Student: The target is a phosphopantetheine-binding protein from Actinomycetes.

Target sequence: MSTAQATTTHDEIVATVTGIVAQELGVPAESLAPDADLRSVEGADSVKVLRMIAKVEREYDVELEDEQVFAVNSIDGVATVVLDTLAQDAA

Starting nanobody: QVQLQESGGGLVQPGGSLRLSCAASGFTFSDHNMSWVRQAPGEGREWVSVILARNGFTYYVDSVKGRFTIARDNVKNTLYLLMDSLKSDDTAVYYCAKVRSRDRRGEGPYWGQGTQVTVSS

Structure prediction before any mutation:
Amino acid sequence: MSTAQATTTHDEIVATVTGIVAQELGVPAESLAPDADLRSVEGADSVKVLRMIAKVEREYDVELEDEQVFAVNSIDGVATVVLDTLAQDAA
Amino acid sequence: QVQLQESGGGLVQPGGSLRLSCAASGFTFSDHNMSWVRQAPGEGREWVSVILARNGFTYYVDSVKGRFTIARDNVKNTLYLLMDSLKSDDTAVYYCAKVRSRDRRGEGPYWGQGTQVTVSS
Repeated sequence: MSTAQATTTHDEIVATVTGIVAQELGVPAESLAPDADLRSVEGADSVKVLRMIAKVEREYDVELEDEQVFAVNSIDGVATVVLDTLAQDAA
Repeated sequence: QVQLQESGGGLVQPGGSLRLSCAASGFTFSDHNMSWVRQAPGEGREWVSVILARNGFTYYVDSVKGRFTIARDNVKNTLYLLMDSLKSDDTAVYYCAKVRSRDRRGEGPYWGQGTQVTVSS
């Protein structure tokens, strides 16, 4: 879990995305390494991945392009795309 | 039409504090994500902070985390940036921004004319 002021914004997003993935896949959040391949997590399938992405998009009010989503395989990757999209939309 | 009016900038010494305000009109303020963006002389715009309409969550560029606080007042249609522990690197024009809408119109981003913040001894 991310802690307050010592934590980067990327770390905060990683923590939130980890929670969404854990909930969708029915696994403990602590079992998810941010750099692990999401396709290798127990219970993952394409429908659940699409739902995870939709929840992430709703959480941050961003729209992730299919190419961006397809190119990332990890929680870290999703968090990076989310942060970049937030910054791009904000400016 | 969207109107954003920043105020509260000024000259402060390093370590000082400022509170920026942004009066918003011409849109349903509470429905929109809002941000602060800054631009130092001769540089591009840098995203500083965003506050989400959906859940009130806030995010910051790492260089200001722990020093700046974004806040909104949906009753007064006003966005704030509370800046503490200011550094010379924070010198910039600060713009309030209505974050780009995701709806079919795709409108934005919109920003005001900016307010100058100068951190100098």

Tutor: The structures and binding outcomes here are all computed predictions, with no affinity measurements behind them.

Student: Numbering sequentially along each chain, what happens with the binder swap L52A?

Tutor: L52, in CDR2, rests against target Y60. The swap is predicted to be damaging, so the starting design remains the parent sequence. The mutant has no reliable modelled placement on the target. Alanine is probably too short to cover the tyrosine ring as leucine does.

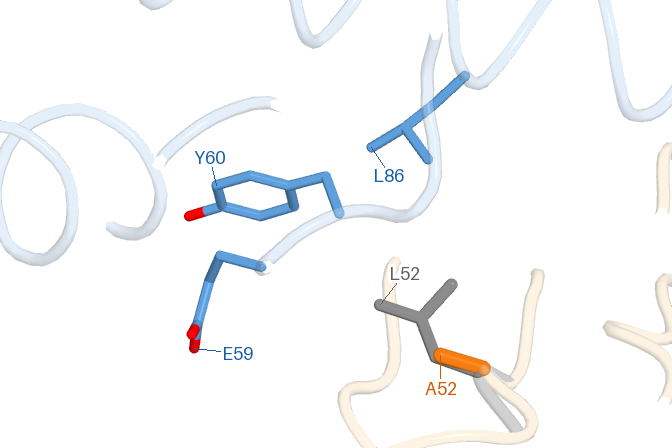
L52A is overlaid on the earlier design's pose near target E59, Y60 and L86, with the old side chain gray, the new one orange and target residues blue. Throughout, dashed lines are the polar contacts of just the one model drawn; a bond that most other predictions lack is treated as absent in the text.

Student: What about R100K in CDR3?

Tutor: R100 makes a backbone-to-backbone hydrogen bond with target D89. The modelled interface improves greatly, and R100K joins the parent sequence. Lysine keeps that bond and also packs against D89. Binder V37 shifts from target A91 to A90, which gains packing from binder P109 and a hydrogen bond from binder W111, while losing its bond and packing with binder S35. The slimmer side chain may help the end of the target helix settle differently.

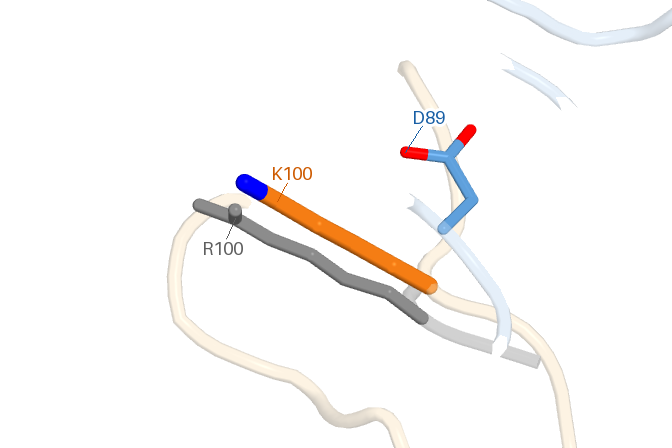
R100K is shown beside target D89.

Student: And R105H, in the same loop?

Tutor: R105 has no consistent contact with the target. This swap is predicted to be strongly damaging. Histidine finds no lasting partner either; binder W47 gains packing against target A90, and binder P109 loses target A91. These small changes don't explain so large an effect.

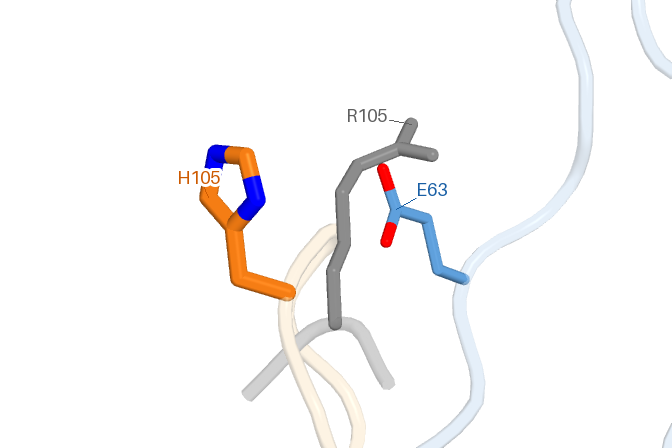
R105H is shown with target E63.

Student: How does S35L fare?

Tutor: S35, in CDR1, now only grazes target A90. With leucine the modelled interface deteriorates sharply, and no dependable binding arrangement emerges. There may be too little room for a larger side chain beside the helix end.

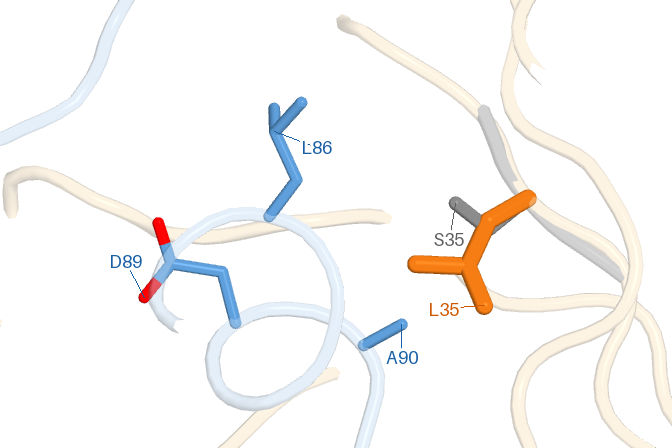
S35L is overlaid on the earlier design's pose near target L86, D89 and A90.

Student: What does Y59R do?

Tutor: Y59, in CDR2, lies against target T9, E12, I13 and Y60. Arginine is predicted to be highly damaging, leaving the binder's placement uncertain. Although it could in principle pair with target E12, it probably cannot replace the broad packing surface of the ring.

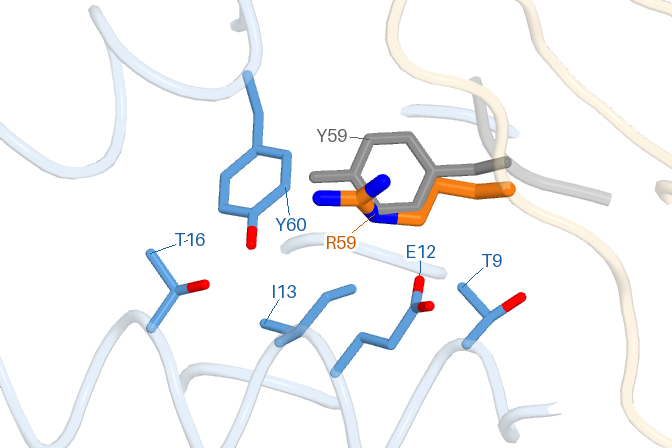
Y59R is shown among target T9, E12, I13, T16 and Y60.

Student: And the mutant Y59T+V99Y?

Tutor: Y59 covers that same patch, while V99 in CDR3 leans on target D89. The modelled interface deteriorates, so neither swap is kept. T59 merely brushes target T9 and E12, and Y99 packs against target D89 and A90. The binder shifts, gaining contacts through S35 and F57 but losing V37's packing and the hydrogen bonds from K65 to target T7 and K100 to target D89. Losing the ring at 59 may contribute, but the two effects can't be separated.

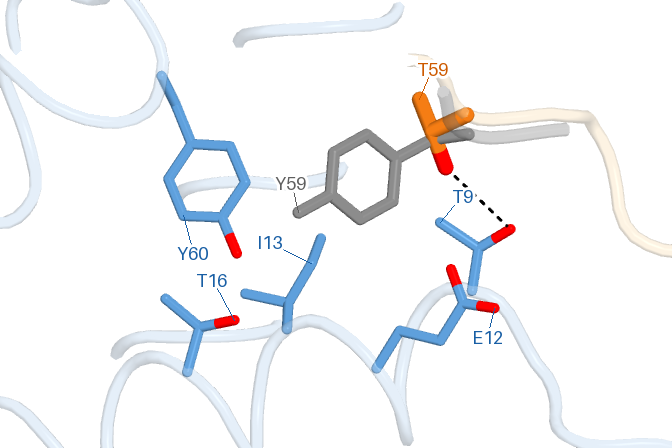
Y59T is shown among target T9, E12, I13, T16 and Y60.

Student: What happens with S35R?

Tutor: The serine has just a glancing contact with target A90. This mutant is predicted to be severely damaging, and its position on the target is unresolved. Leucine and arginine differ in chemistry but are both much bigger than serine, which suggests a size limit.

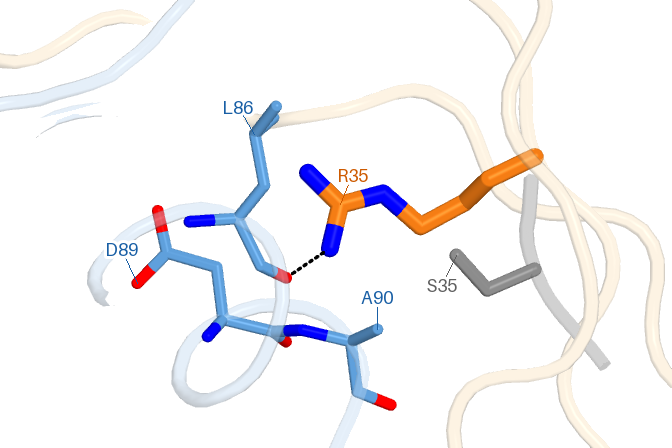
S35R is shown near target L86, D89 and A90.

Student: How about N33A?

Tutor: N33, in CDR1, hydrogen-bonds to the backbone of target Y60. The modelled interface deteriorates badly, with no trustworthy pose. Alanine's side chain cannot make that bond, which may help hold the loop against the target.

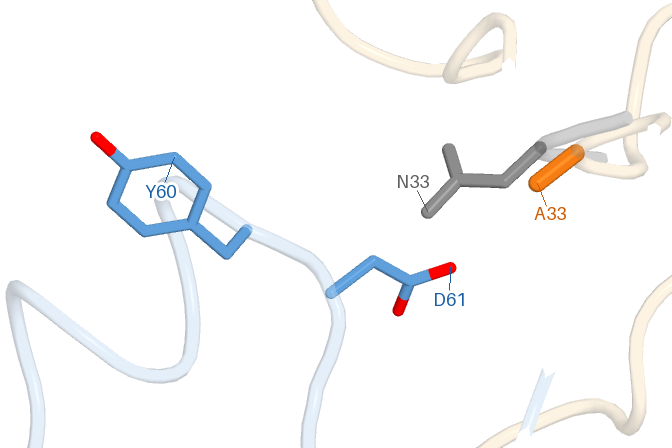
N33A is shown beside target Y60 and D61.

Student: And N55H?

Tutor: N55, in CDR2, forms a hydrogen bond with target E59. Histidine is predicted to be tolerated, with no real gain, so the parent sequence keeps asparagine. H55 only skims E59, suggesting that this hydrogen bond contributes little.

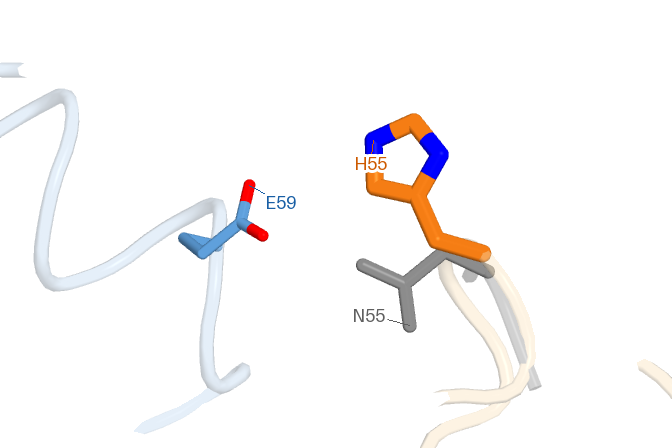
N55H is shown beside target E59.

Student: What comes of F57K?

Tutor: F57, also in CDR2, makes faint contact with target E59. The swap is predicted to be advantageous and joins R100K in the parent sequence. K57 lightly touches target T16 and E59, while binder R105 gains packing against target E63. A positive charge probably suits this acidic surface better than a little-used hydrophobic ring.

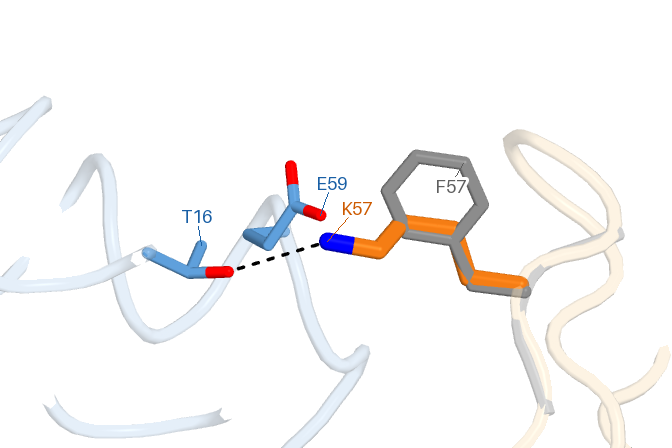
F57K is shown with target T16 and E59.

Student: What about R105Y?

Tutor: In the current parent sequence, R105 packs against target E63 and forms a salt bridge with it. Tyrosine makes the modelled interface deteriorate steeply, and the binder cannot be placed reliably. Losing the charge may matter here, but histidine is damaging even with no steady bridge to lose, so loop shape could also be involved.

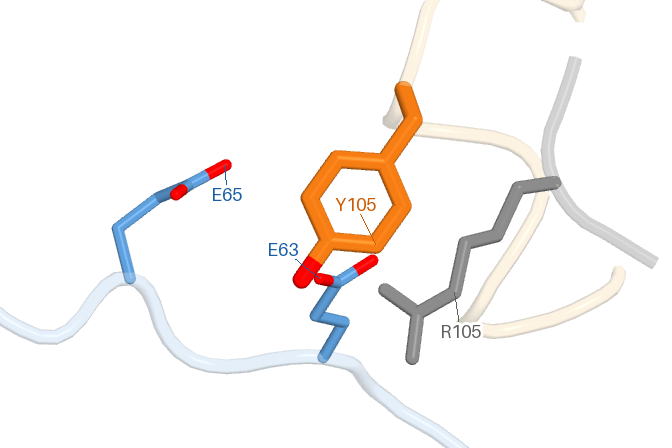
R105Y is overlaid on the earlier design's pose near target E63 and E65.

Student: How does N33L+A97V turn out?

Tutor: N33 bonds to the backbone of target Y60, and A97, at the base of CDR3, just reaches target A90. The pair is predicted to be very damaging and gives no convincing pose. Leucine lacks the hydrogen-bonding amide, and valine might crowd the helix end; either or both could be responsible.

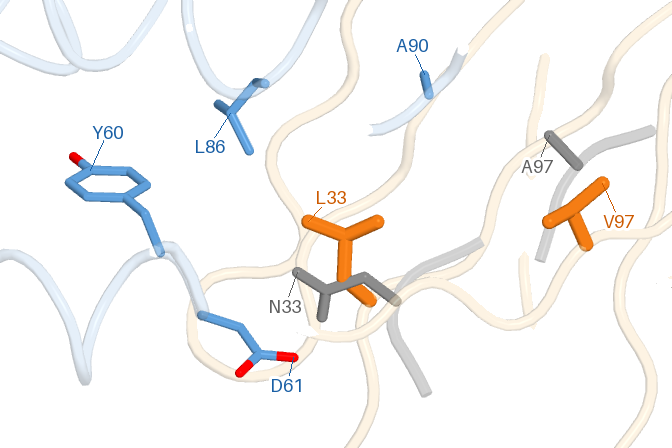
N33L+A97V is shown with target Y60, D61, L86 and A90.

Student: And L52F?

Tutor: L52 sits against target Y60. Here the modelled interface deteriorates greatly. Phenylalanine touches both Y60 and L86 of the target, but binder N33 loses its hydrogen bond, binder R54 its packing against target E59, and binder Y59 its packing against target I13. The larger ring seems to gain contact at its neighbours' expense.

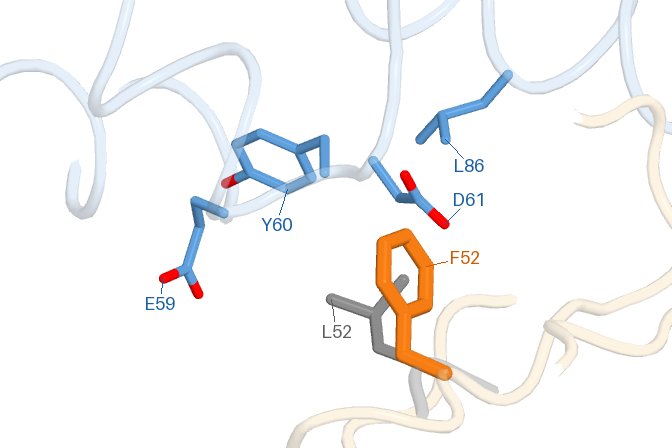
L52F is shown among target E59, Y60, D61 and L86.

Student: What does L52H do there?

Tutor: It replaces the same leucine contact with target Y60, and is predicted to be strongly damaging. No well-defined pose results. Taken with alanine and phenylalanine, this more polar ring suggests that the site needs both leucine's hydrophobicity and its shape.

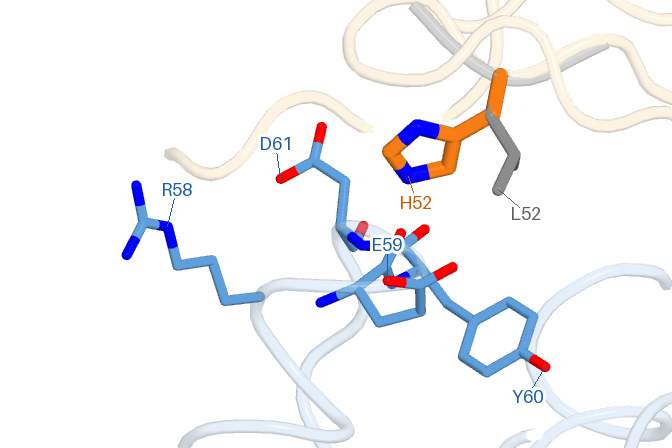
L52H is overlaid on the earlier design's pose near target R58, E59, Y60 and D61.

Student: What about N33S+K57I?

Tutor: N33 holds the backbone of target Y60, while K57 grazes target T16 and E59. The modelled interface deteriorates severely, leaving no credible placement. Serine may be too short for the hydrogen bond, and isoleucine removes a charge near an acidic residue, but neither can be singled out.

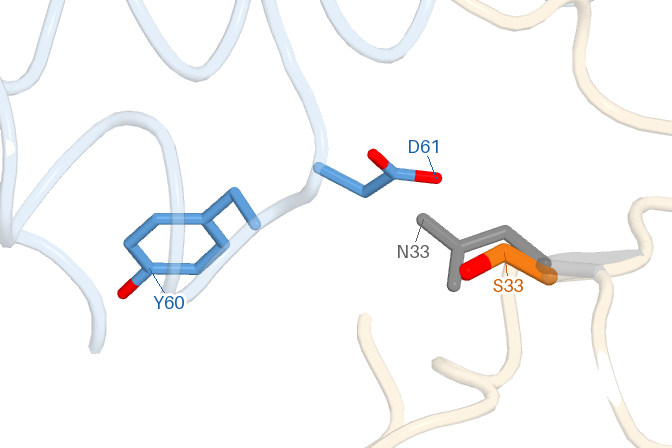
N33S is overlaid on the earlier design's pose near target Y60 and D61.

Student: And V99P+R105P?

Tutor: V99 rests on target D89 and A90, and R105 has its packing and salt bridge with target E63. Together the swaps are predicted to be advantageous, and both enter the parent sequence. P99 keeps valine's contacts, P105 has no persistent partner, and binder P109 loses its packing against target D89. The contacts don't explain the gain. Prolines may stiffen CDR3 in a suitable shape, though neither can be credited alone.

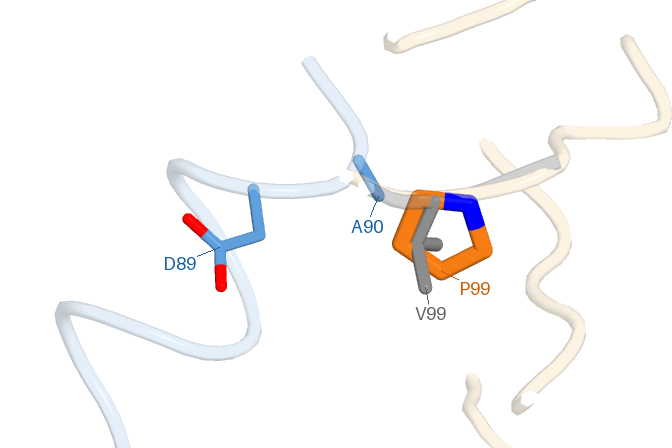
V99P is shown beside target D89 and A90.

Student: Which design comes out best overall?

Tutor: The one carrying F57K+V99P+R100K+R105P. Its interface is confidently modelled and is predicted to be far better than the starting one.

Final sequence: QVQLQESGGGLVQPGGSLRLSCAASGFTFSDHNMSWVRQAPGEGREWVSVILARNGKTYYVDSVKGRFTIARDNVKNTLYLLMDSLKSDDTAVYYCAKPKSRDRPGEGPYWGQGTQVTVSS

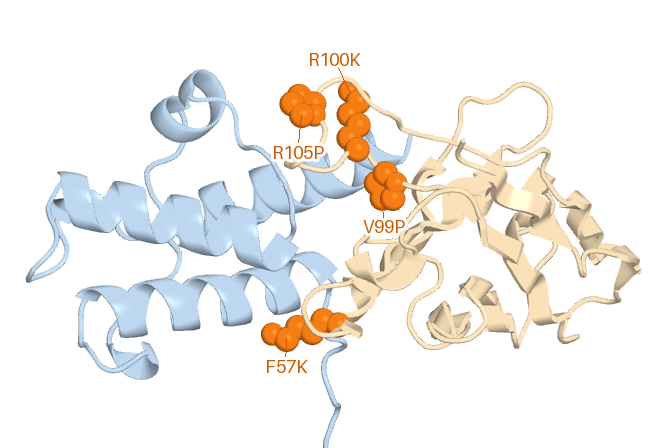
The whole final complex is shown with the target pale blue, the binder pale orange and the side chains that differ from the start as orange spheres.

Student: So what does this target want from a binder?

Tutor: The predictions favor a close fit around target Y60: binder N33 to hydrogen-bond its backbone, a medium-sized hydrophobic L52 against it, and an aromatic Y59 that also spans target T9, E12 and I13. They favor positive charge beside target E59, which forms salt bridges with binder R54 and K57 in the final model. Binder position 55 accepts asparagine or histidine.

At the helix end around target D89 and A90, they favor lysine at binder position 100 and a small serine at 35, with prolines at 99 and 105 supported only as a pair. The framework also takes part, though no swap tests it: binder V37, W47 and W111 meet the target's C-terminal stretch, and binder Y60, D62 and K65 its N-terminal stretch.

They disfavor bulk at binder position 35, shrinking 52 or making it aromatic, removing the amide at 33 or the ring at 59, and histidine or tyrosine at 105.